Student: What chemical problem does this site pose for a binder?

Tutor: The target, a bacterial polymerase beta nucleotidyltransferase domain-containing protein, presents a helical surface where methionine and aromatic rings lie among acids and lysines. A binder has to cover greasy patches while accommodating both kinds of charge. All structures and outcomes here are computed predictions, with nothing measured experimentally.

Student: The target sequence is: MRYRQTVLEREDEFMVKQYAMKALKKLRELLVRNFPEYVDRVILYGSQIDGKSKDYSDYDILVILKKPYDWKLKNEIYDKTWEIDFEYDILTDIRLISDYELETVKGKQSFISDALERGIVL

The starting binder, our initial baseline, is: SEERVAEVKEEIRITKAAIKYVKNLKKRIAGDDSLSDEQKARKLKGKNEILAELKAELAAYQAELA

Modelled complex:
């Protein structure tokens, strides 16, 4: 029956979102633990927020840092996020921005506005 | 209230589905021949942590209706 099939599709969507949210909160915890002097906020944004994606493959994550960062710190953060992607079977797309950069042209990009205005702070 | 009871019942349903989803992920990991024993242990640890949290939330919702 078509109604029963639709209900099952909604259940699959909700249960994957519940799992993903817990996994993403583990990502936030790891980043705060390993980079406590740098990490300000970890924000989920993009298509997964508005429920338009039916593929549970990519989670767009903005990490806002308290301080300027160099390439070494950037790589260390990416290495930690890859550990979480593997351990929790999620795929994250990580973007970094410092408080400094928020005041520049980088802070005016549309994905920054999307994250700050409609994102979920983890 | 009647509205809150309906909300809690829906949360129970969703949480039970999420528990089932995680249990299915654990089965896929256990049967994945491309993973080393160490890789399986890491993935299963993550699933067990999330499963414990979901079970605690389920128990809390069920207690609210009791």
């Amino acid at each position: 029956m078509r109604y029963r099939q639709t209900v099952l599709e909604r259940e699959d969507e909700f249960m994957v979102k519940q799992y993903a949210m817990k996994a993403l909160k583990k990502l936030r915890e790891l980043l705060v633990r390993n980079f406590p002097e740098y990490v300000d906020r970890v924000i989920l944004y993009g298509s997964q927020i508005d429920g338009k994606s039916k593929d549970y493959s990519d989670y767009d994550i903005l990490v806002i840092l308290k301080k300027p960062y160099d390439w070494k710190l950037k790589n260390e953060i990416y290495d930690k996020t890859w550990e979480i992607d593997f351990e929790y079977d999620i795929l994250t797309d990580i973007r970094l921005i410092s408080d400094y950069e928020l005041e520049t042209v980088k802070g005016k990009q549309s994905f920054i506005s999307d994250a700050l205005e409609r994102g979920i702070v983890l | 209230s009647e509205e809150r009871v309906a909300e809690v019942k829906e949360e129970i349903r969703i949480t039970k589905a999420a528990i089932k989803y995680v249990k299915n992920l654990k089965k896929r990991i256990a049967g994945d021949d491309s993973l080393s024993d160490e890789q399986k242990a890491r993935k299963l640890k993550g699933k067990n942590e999330i499963l414990a949290e979901l079970k605690a939330e389920l128990a809390a919702y069920q207690a609210e209706l009791a």

What happens with L25V and K43E?

Tutor: Leu25, in the binder's first helix, rests against target Tyr19, while Lys43, in the second, forms a salt bridge with target Asp89. Predicted affinity is much lower, with no reliable pose. Valine has less reach and glutamate may repel Asp89, so either could be responsible.

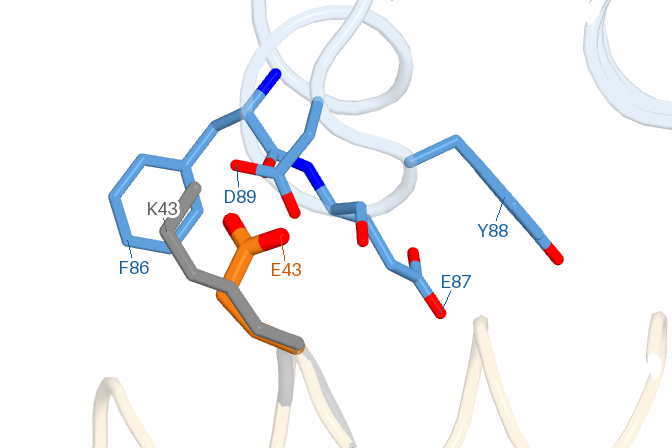
K43E on the baseline pose near target Phe86, Glu87 and Asp89, with the old side chain gray, the new one orange and target residues blue. The close-ups each come from a single predicted structure, whose polar contacts are dashed; only those that persist from model to model count as bonds in the text.

Student: And L25D with E49Q?

Tutor: Besides Leu25 on target Tyr19, this changes the binder's Glu49, which sits near the like charge of target Glu87. The predicted effect is strongly negative, and the binder's placement is uncertain. Burying aspartate against a ring probably costs more than any relief from repulsion.

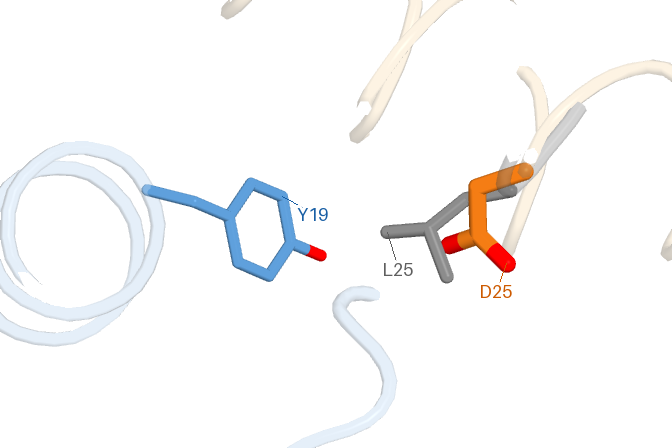
L25D on the baseline pose beside target Tyr19.

Student: How about G46E and E53R in the second helix?

Tutor: Binder Gly46 grazes target Glu87, and Glu53 pairs with target Lys26. The modelled interaction gets far weaker, leaving no dependable pose. Each mutation could bring like charges together.

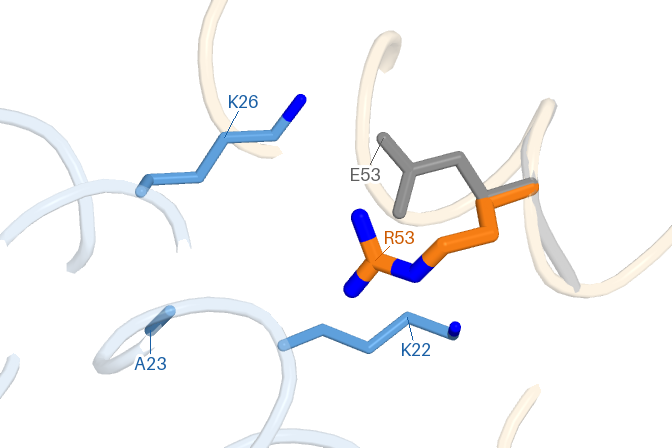
E53R on the baseline pose near target Lys22 and Lys26.

Student: What do K47Y and I50W do?

Tutor: Binder Lys47 pairs with target Asp89 and hydrogen-bonds to the Glu87 backbone; Ile50 leans on target Tyr88. Predicted affinity drops sharply. No clear pose emerges, perhaps because the large rings crowd the interface.

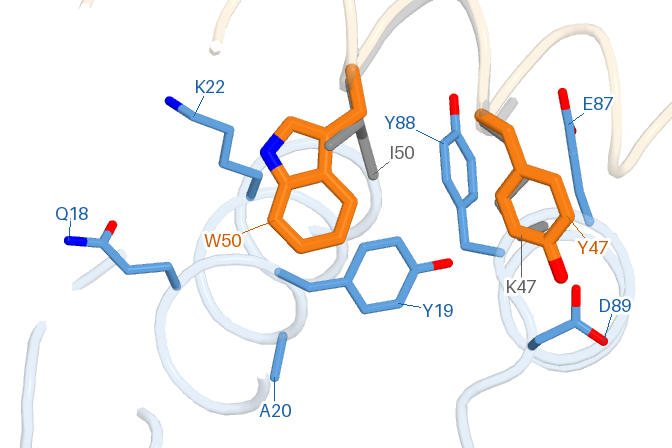
I50W and K47Y on the baseline pose near target Tyr19, Tyr88 and Asp89.

Student: Next, I50F with E57V?

Tutor: Binder Ile50 contacts target Tyr88, and Glu57 bridges to target Lys22. The predicted effect is negative, with an uncertain pose. A flat ring may fit poorly in isoleucine's place, and valine cannot pair with lysine.

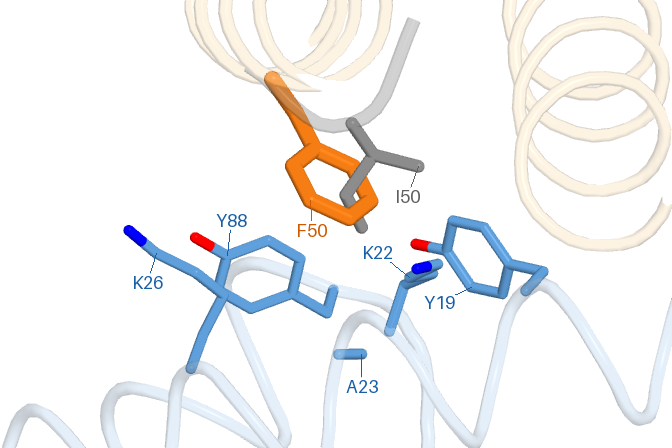
I50F near target Tyr19, Lys22 and Tyr88.

Student: What about L35T and K47Y?

Tutor: Leu35, in the binder's loop, has no lasting target contact; Lys47 reaches target Glu87 and Asp89. The modelled interaction weakens greatly, without a settled pose. Tyrosine's bulk is a suspect again, though the loop mutation could disturb the fold.

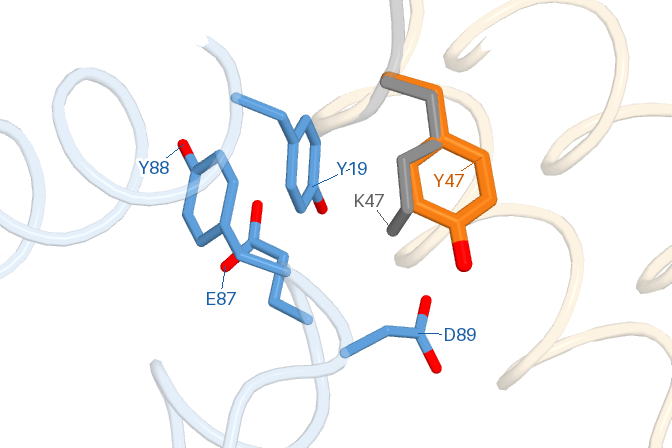
K47Y on the baseline pose near target Tyr19, Glu87 and Asp89.

Student: And I14M with L54I?

Tutor: Ile14, in the binder's first helix, touches target Gln18, and Leu54, in the second, touches target Lys22. Predicted affinity is lower, and the pose is unreliable. Both positions stay hydrophobic, so shape may matter, but the contacts offer no clear explanation.

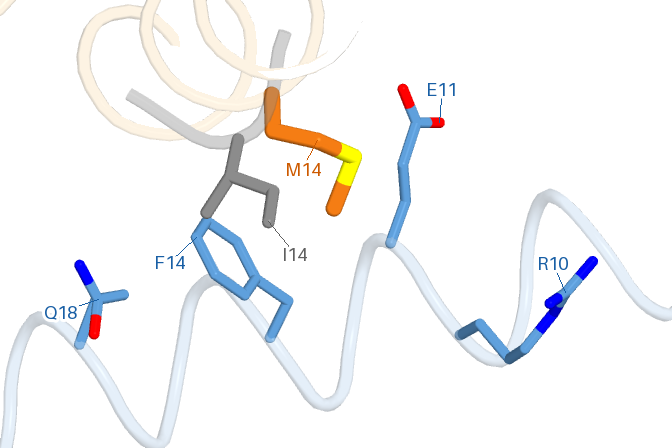
I14M near target Phe14 and Gln18.

Student: How do E11Q and K43S fare?

Tutor: The binder's Glu11 makes no consistent target contact, whereas Lys43 pairs with target Asp89. The predicted effect is heavily negative, and no firm pose results. Serine is short and neutral, so losing that salt bridge is a plausible cause.

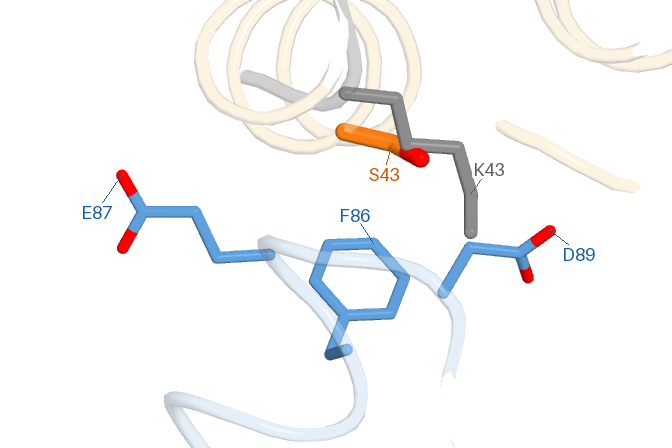
K43S near target Phe86, Glu87 and Asp89.

Student: What comes of A17V and R42F?

Tutor: Ala17, in the binder's first helix, sits against target Met15; Arg42, in the second, brushes target Phe86. Predicted affinity falls a long way, with placement unresolved. Valine's branching suits helices poorly, and losing arginine removes positive charge near an acidic patch; either might contribute.

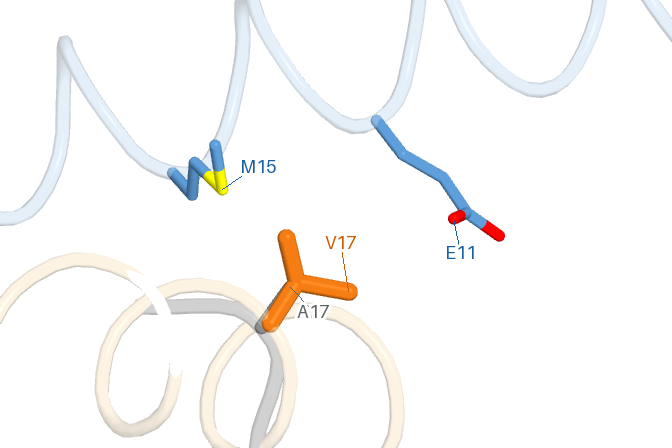
A17V on the baseline pose near target Glu11 and Met15.

Student: And A18L with Q39E?

Tutor: Ala18, in the binder's first helix, only skims target Met15 and Gln18, and Gln39, in the second, has no regular contact. The modelled interaction gets much stronger, making this the baseline. Leu18 nestles among target Met15, Gln18, Tyr19 and Lys22, while Glu39 meets target Phe86. Binder Arg42 gains a salt bridge to target Glu87, Glu49 no longer sits close to that acid, and Ile14 leaves target Gln18. Leucine probably fills space that alanine leaves empty, although neither mutation is tested alone.

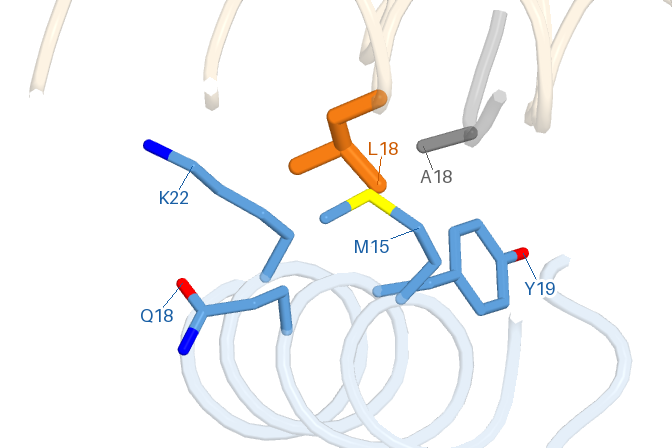
A18L among target Met15, Gln18, Tyr19 and Lys22.

Student: From there, what about Y21W and K43I?

Tutor: Tyr21, in the binder's first helix, covers target Met15, Val16 and Tyr19. Lys43 pairs with target Asp89 and now lies against Phe86, hydrogen-bonding to its backbone. The predicted effect is very negative, with no trustworthy pose. Tryptophan may be too wide, and isoleucine cannot replace lysine's polar contacts.

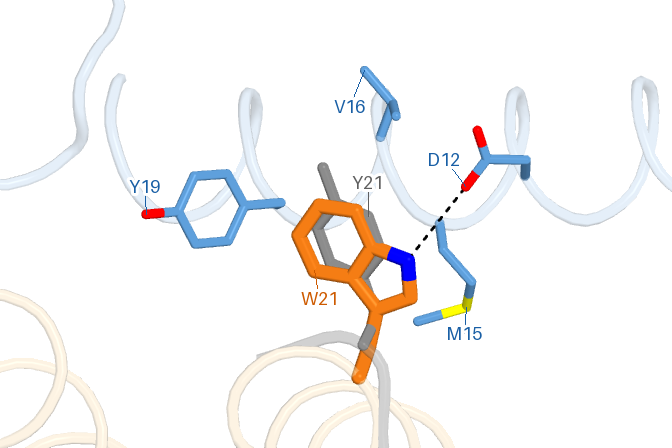
Y21W near target Met15, Val16 and Tyr19.

Student: How about L18F and E53D?

Tutor: Binder Leu18 occupies the patch around target Met15 and Tyr19. Glu53 pairs with target Lys26, with target Glu29 nearby. Predicted affinity is far lower and the pose ill-defined. The rigid ring may not fit, or the shorter acid may not reach.

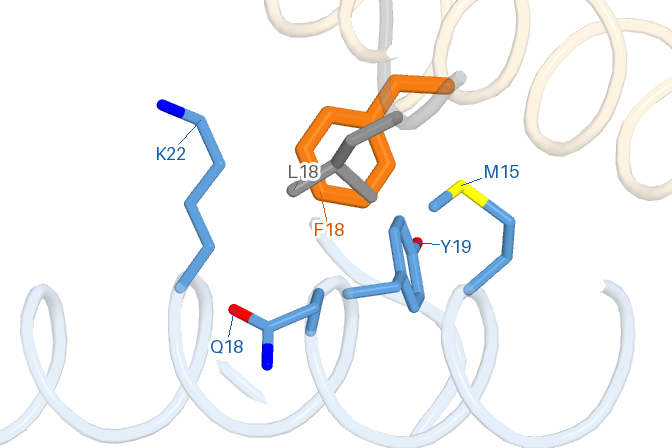
L18F among target Met15, Gln18, Tyr19 and Lys22.

Student: And L18R with G46L?

Tutor: Binder Leu18 fills that same patch, while Gly46 lightly touches target Glu87 and Tyr88. The modelled interaction becomes much weaker, with no convincing pose. Arginine would put charge on a greasy surface near target Lys22, and leucine may need room that glycine's position lacks.

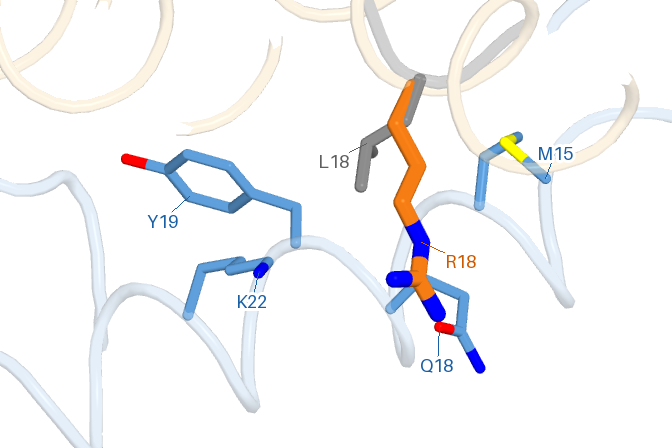
L18R on the baseline pose near target Met15, Tyr19 and Lys22.

Student: What happens with K47I and L54Y?

Tutor: Binder Lys47 lies against target Tyr19 and keeps its links to Glu87 and Asp89; Leu54 now just grazes target Lys22. The predicted effect is strongly negative, and placement is doubtful. Either new side chain could fit awkwardly, but the contacts don't settle the cause.

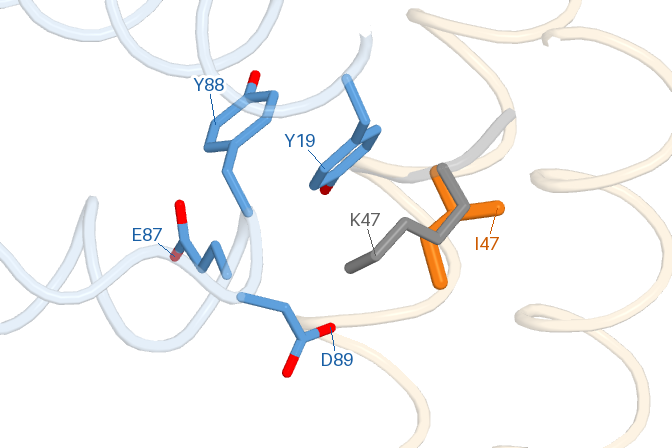
K47I on the baseline pose near target Tyr19, Glu87 and Asp89.

Student: What about A17K and K45R?

Tutor: Binder Ala17 touches target Met15, and Lys45, in the second helix, has no stable contact. Predicted affinity is higher, so this design becomes the baseline. Lys17 keeps the Met15 contact and adds a salt bridge to target Glu11, while Arg45 brushes target Glu87. Binder Arg42 loses its bridge to Glu87, and Glu49 is near that acid again. Lysine plausibly helps by laying its carbon chain on methionine while its tip reaches an acid, though Arg45 may share the credit.

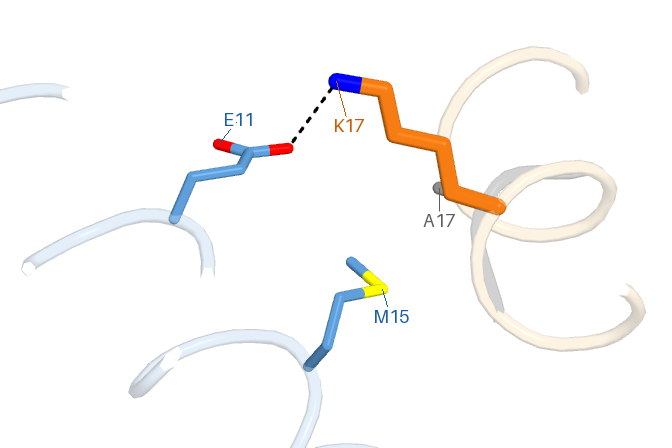
A17K beside target Glu11 and Met15.

Student: And K23E with K47P?

Tutor: Lys23, in the binder's first helix, has no persistent target contact. Lys47 touches target Tyr19, bonds to the Glu87 backbone and pairs with Asp89. The modelled interaction gets stronger, and both mutations join the baseline.

Glu23 stays clear of the target, and Pro47 only skims target Tyr19, Glu87 and Tyr88. Binder Gly46 gains a backbone-to-backbone hydrogen bond with target Glu87, Leu25 reaches target Asp89, and Lys17 lies against target Glu11. Binder Glu49 is no longer close to target Glu87, while Lys43 loses its bond to the Phe86 backbone and its packing against Asp89, though not the salt bridge.

So Lys47's salt bridge is dispensable here. Proline usually disrupts helices, but its compact ring may let this backbone approach the target in a way tyrosine and isoleucine do not. Glu23 could also contribute.

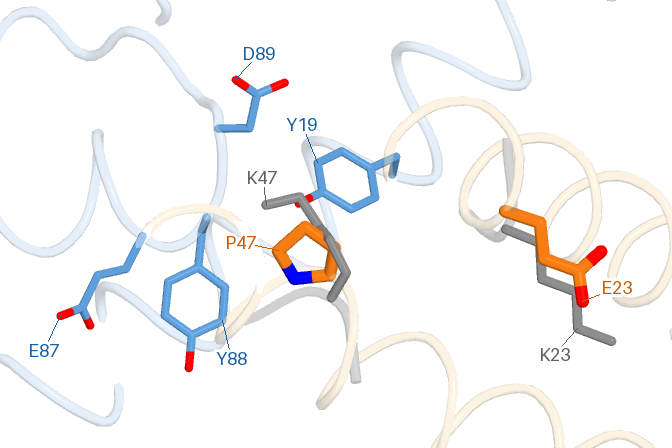
K47P and K23E, with target Tyr19, Glu87, Tyr88 and Asp89.

Student: How do E10D and I50D turn out?

Tutor: Glu10, in the binder's first helix, makes no regular contact, while Ile50 now sits among target Tyr19, Lys22, Ala23 and Tyr88. Predicted affinity plunges, and no reliable pose remains. Placing a charge in that largely nonpolar hollow is the likelier cause.

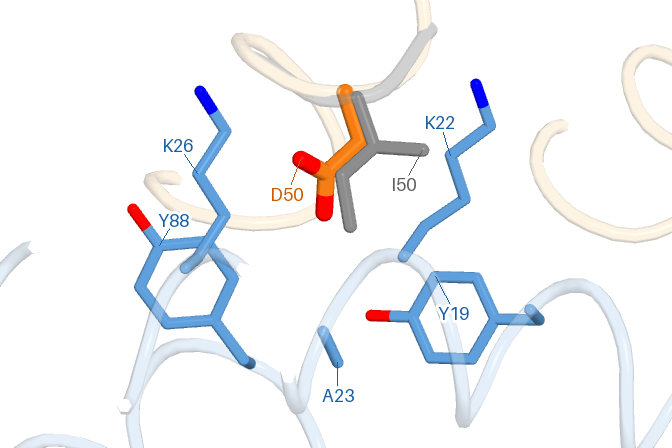
I50D on the baseline pose near target Tyr19, Ala23 and Tyr88.

Student: And R45P with E53Q?

Tutor: Binder Arg45 now forms a salt bridge with target Glu87, as Glu53 does with target Lys26. The predicted effect is severely negative, with an uncertain pose. Neither replacement can keep its ion pair, and another proline may distort the second helix.

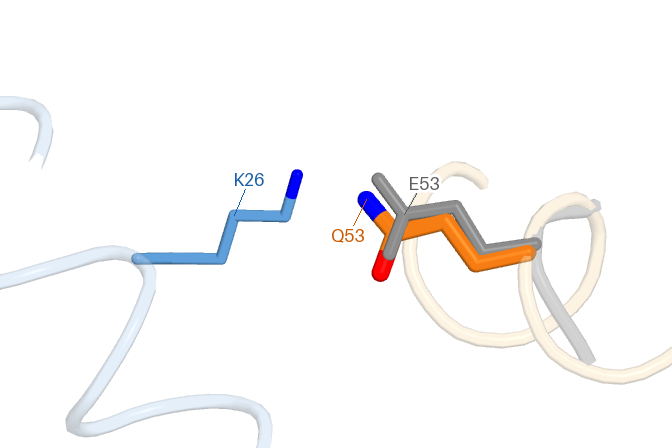
E53Q on the baseline pose beside target Lys26.

Student: What do L25W and K43W do?

Tutor: Binder Leu25 touches target Tyr19 and Asp89; Lys43 lies on target Phe86 and pairs with Asp89. The modelled interaction gets far weaker, without a clear pose. The bulky rings may crowd this region, and the charge pair is lost.

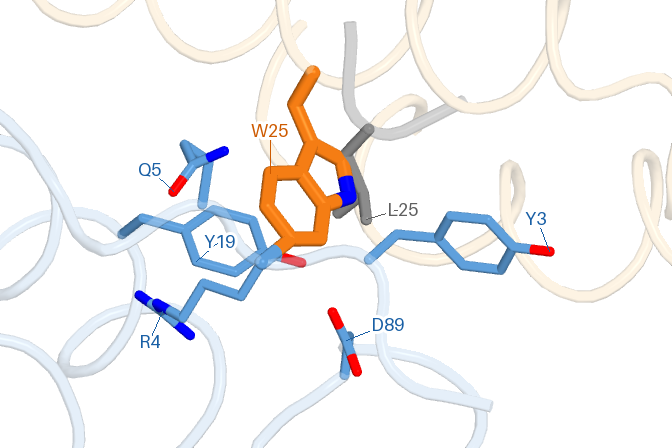
L25W near target Gln5, Tyr19 and Asp89.

Student: Which design is best overall?

Tutor: The one carrying A17K, A18L, K23E, Q39E, K45R and K47P. Its predicted affinity is much higher than the starting binder's, and its interface is modelled with confidence.

Its sequence is: SEERVAEVKEEIRITKKLIKYVENLKKRIAGDDSLSDEEKARKLRGPNEILAELKAELAAYQAELA

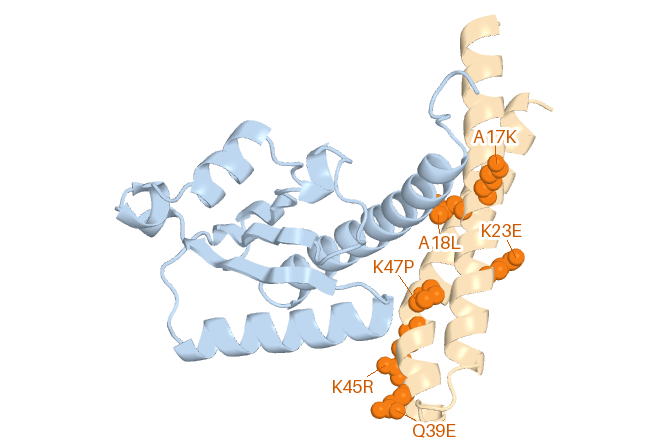
The whole final complex, with the target pale blue, the binder pale orange and side chains differing from the start as orange spheres.

Student: So what does this target want from a binder?

Tutor: The predictions favor a fitted hydrophobic center: binder Leu18, Tyr21, Val22 and Leu25 over the target's Met15 and Tyr19 patch, and Ile50 between target Tyr19 and Tyr88. Around it they favor complementary charges, with binder Arg13 and Lys17 facing target Glu11, Lys43 facing Asp89, Arg45 facing Glu87, Glu49 and Glu53 facing Lys26, and Glu57 facing Lys22. Compact Gly46 and Pro47 appear to suit a close backbone approach to target Glu87.

They disfavor charges at binder positions 18, 25 and 50, larger rings in the center, side chains at 46, and replacing Lys43 or Glu53. Because mutations always come in pairs, each preference at a single position remains an inference.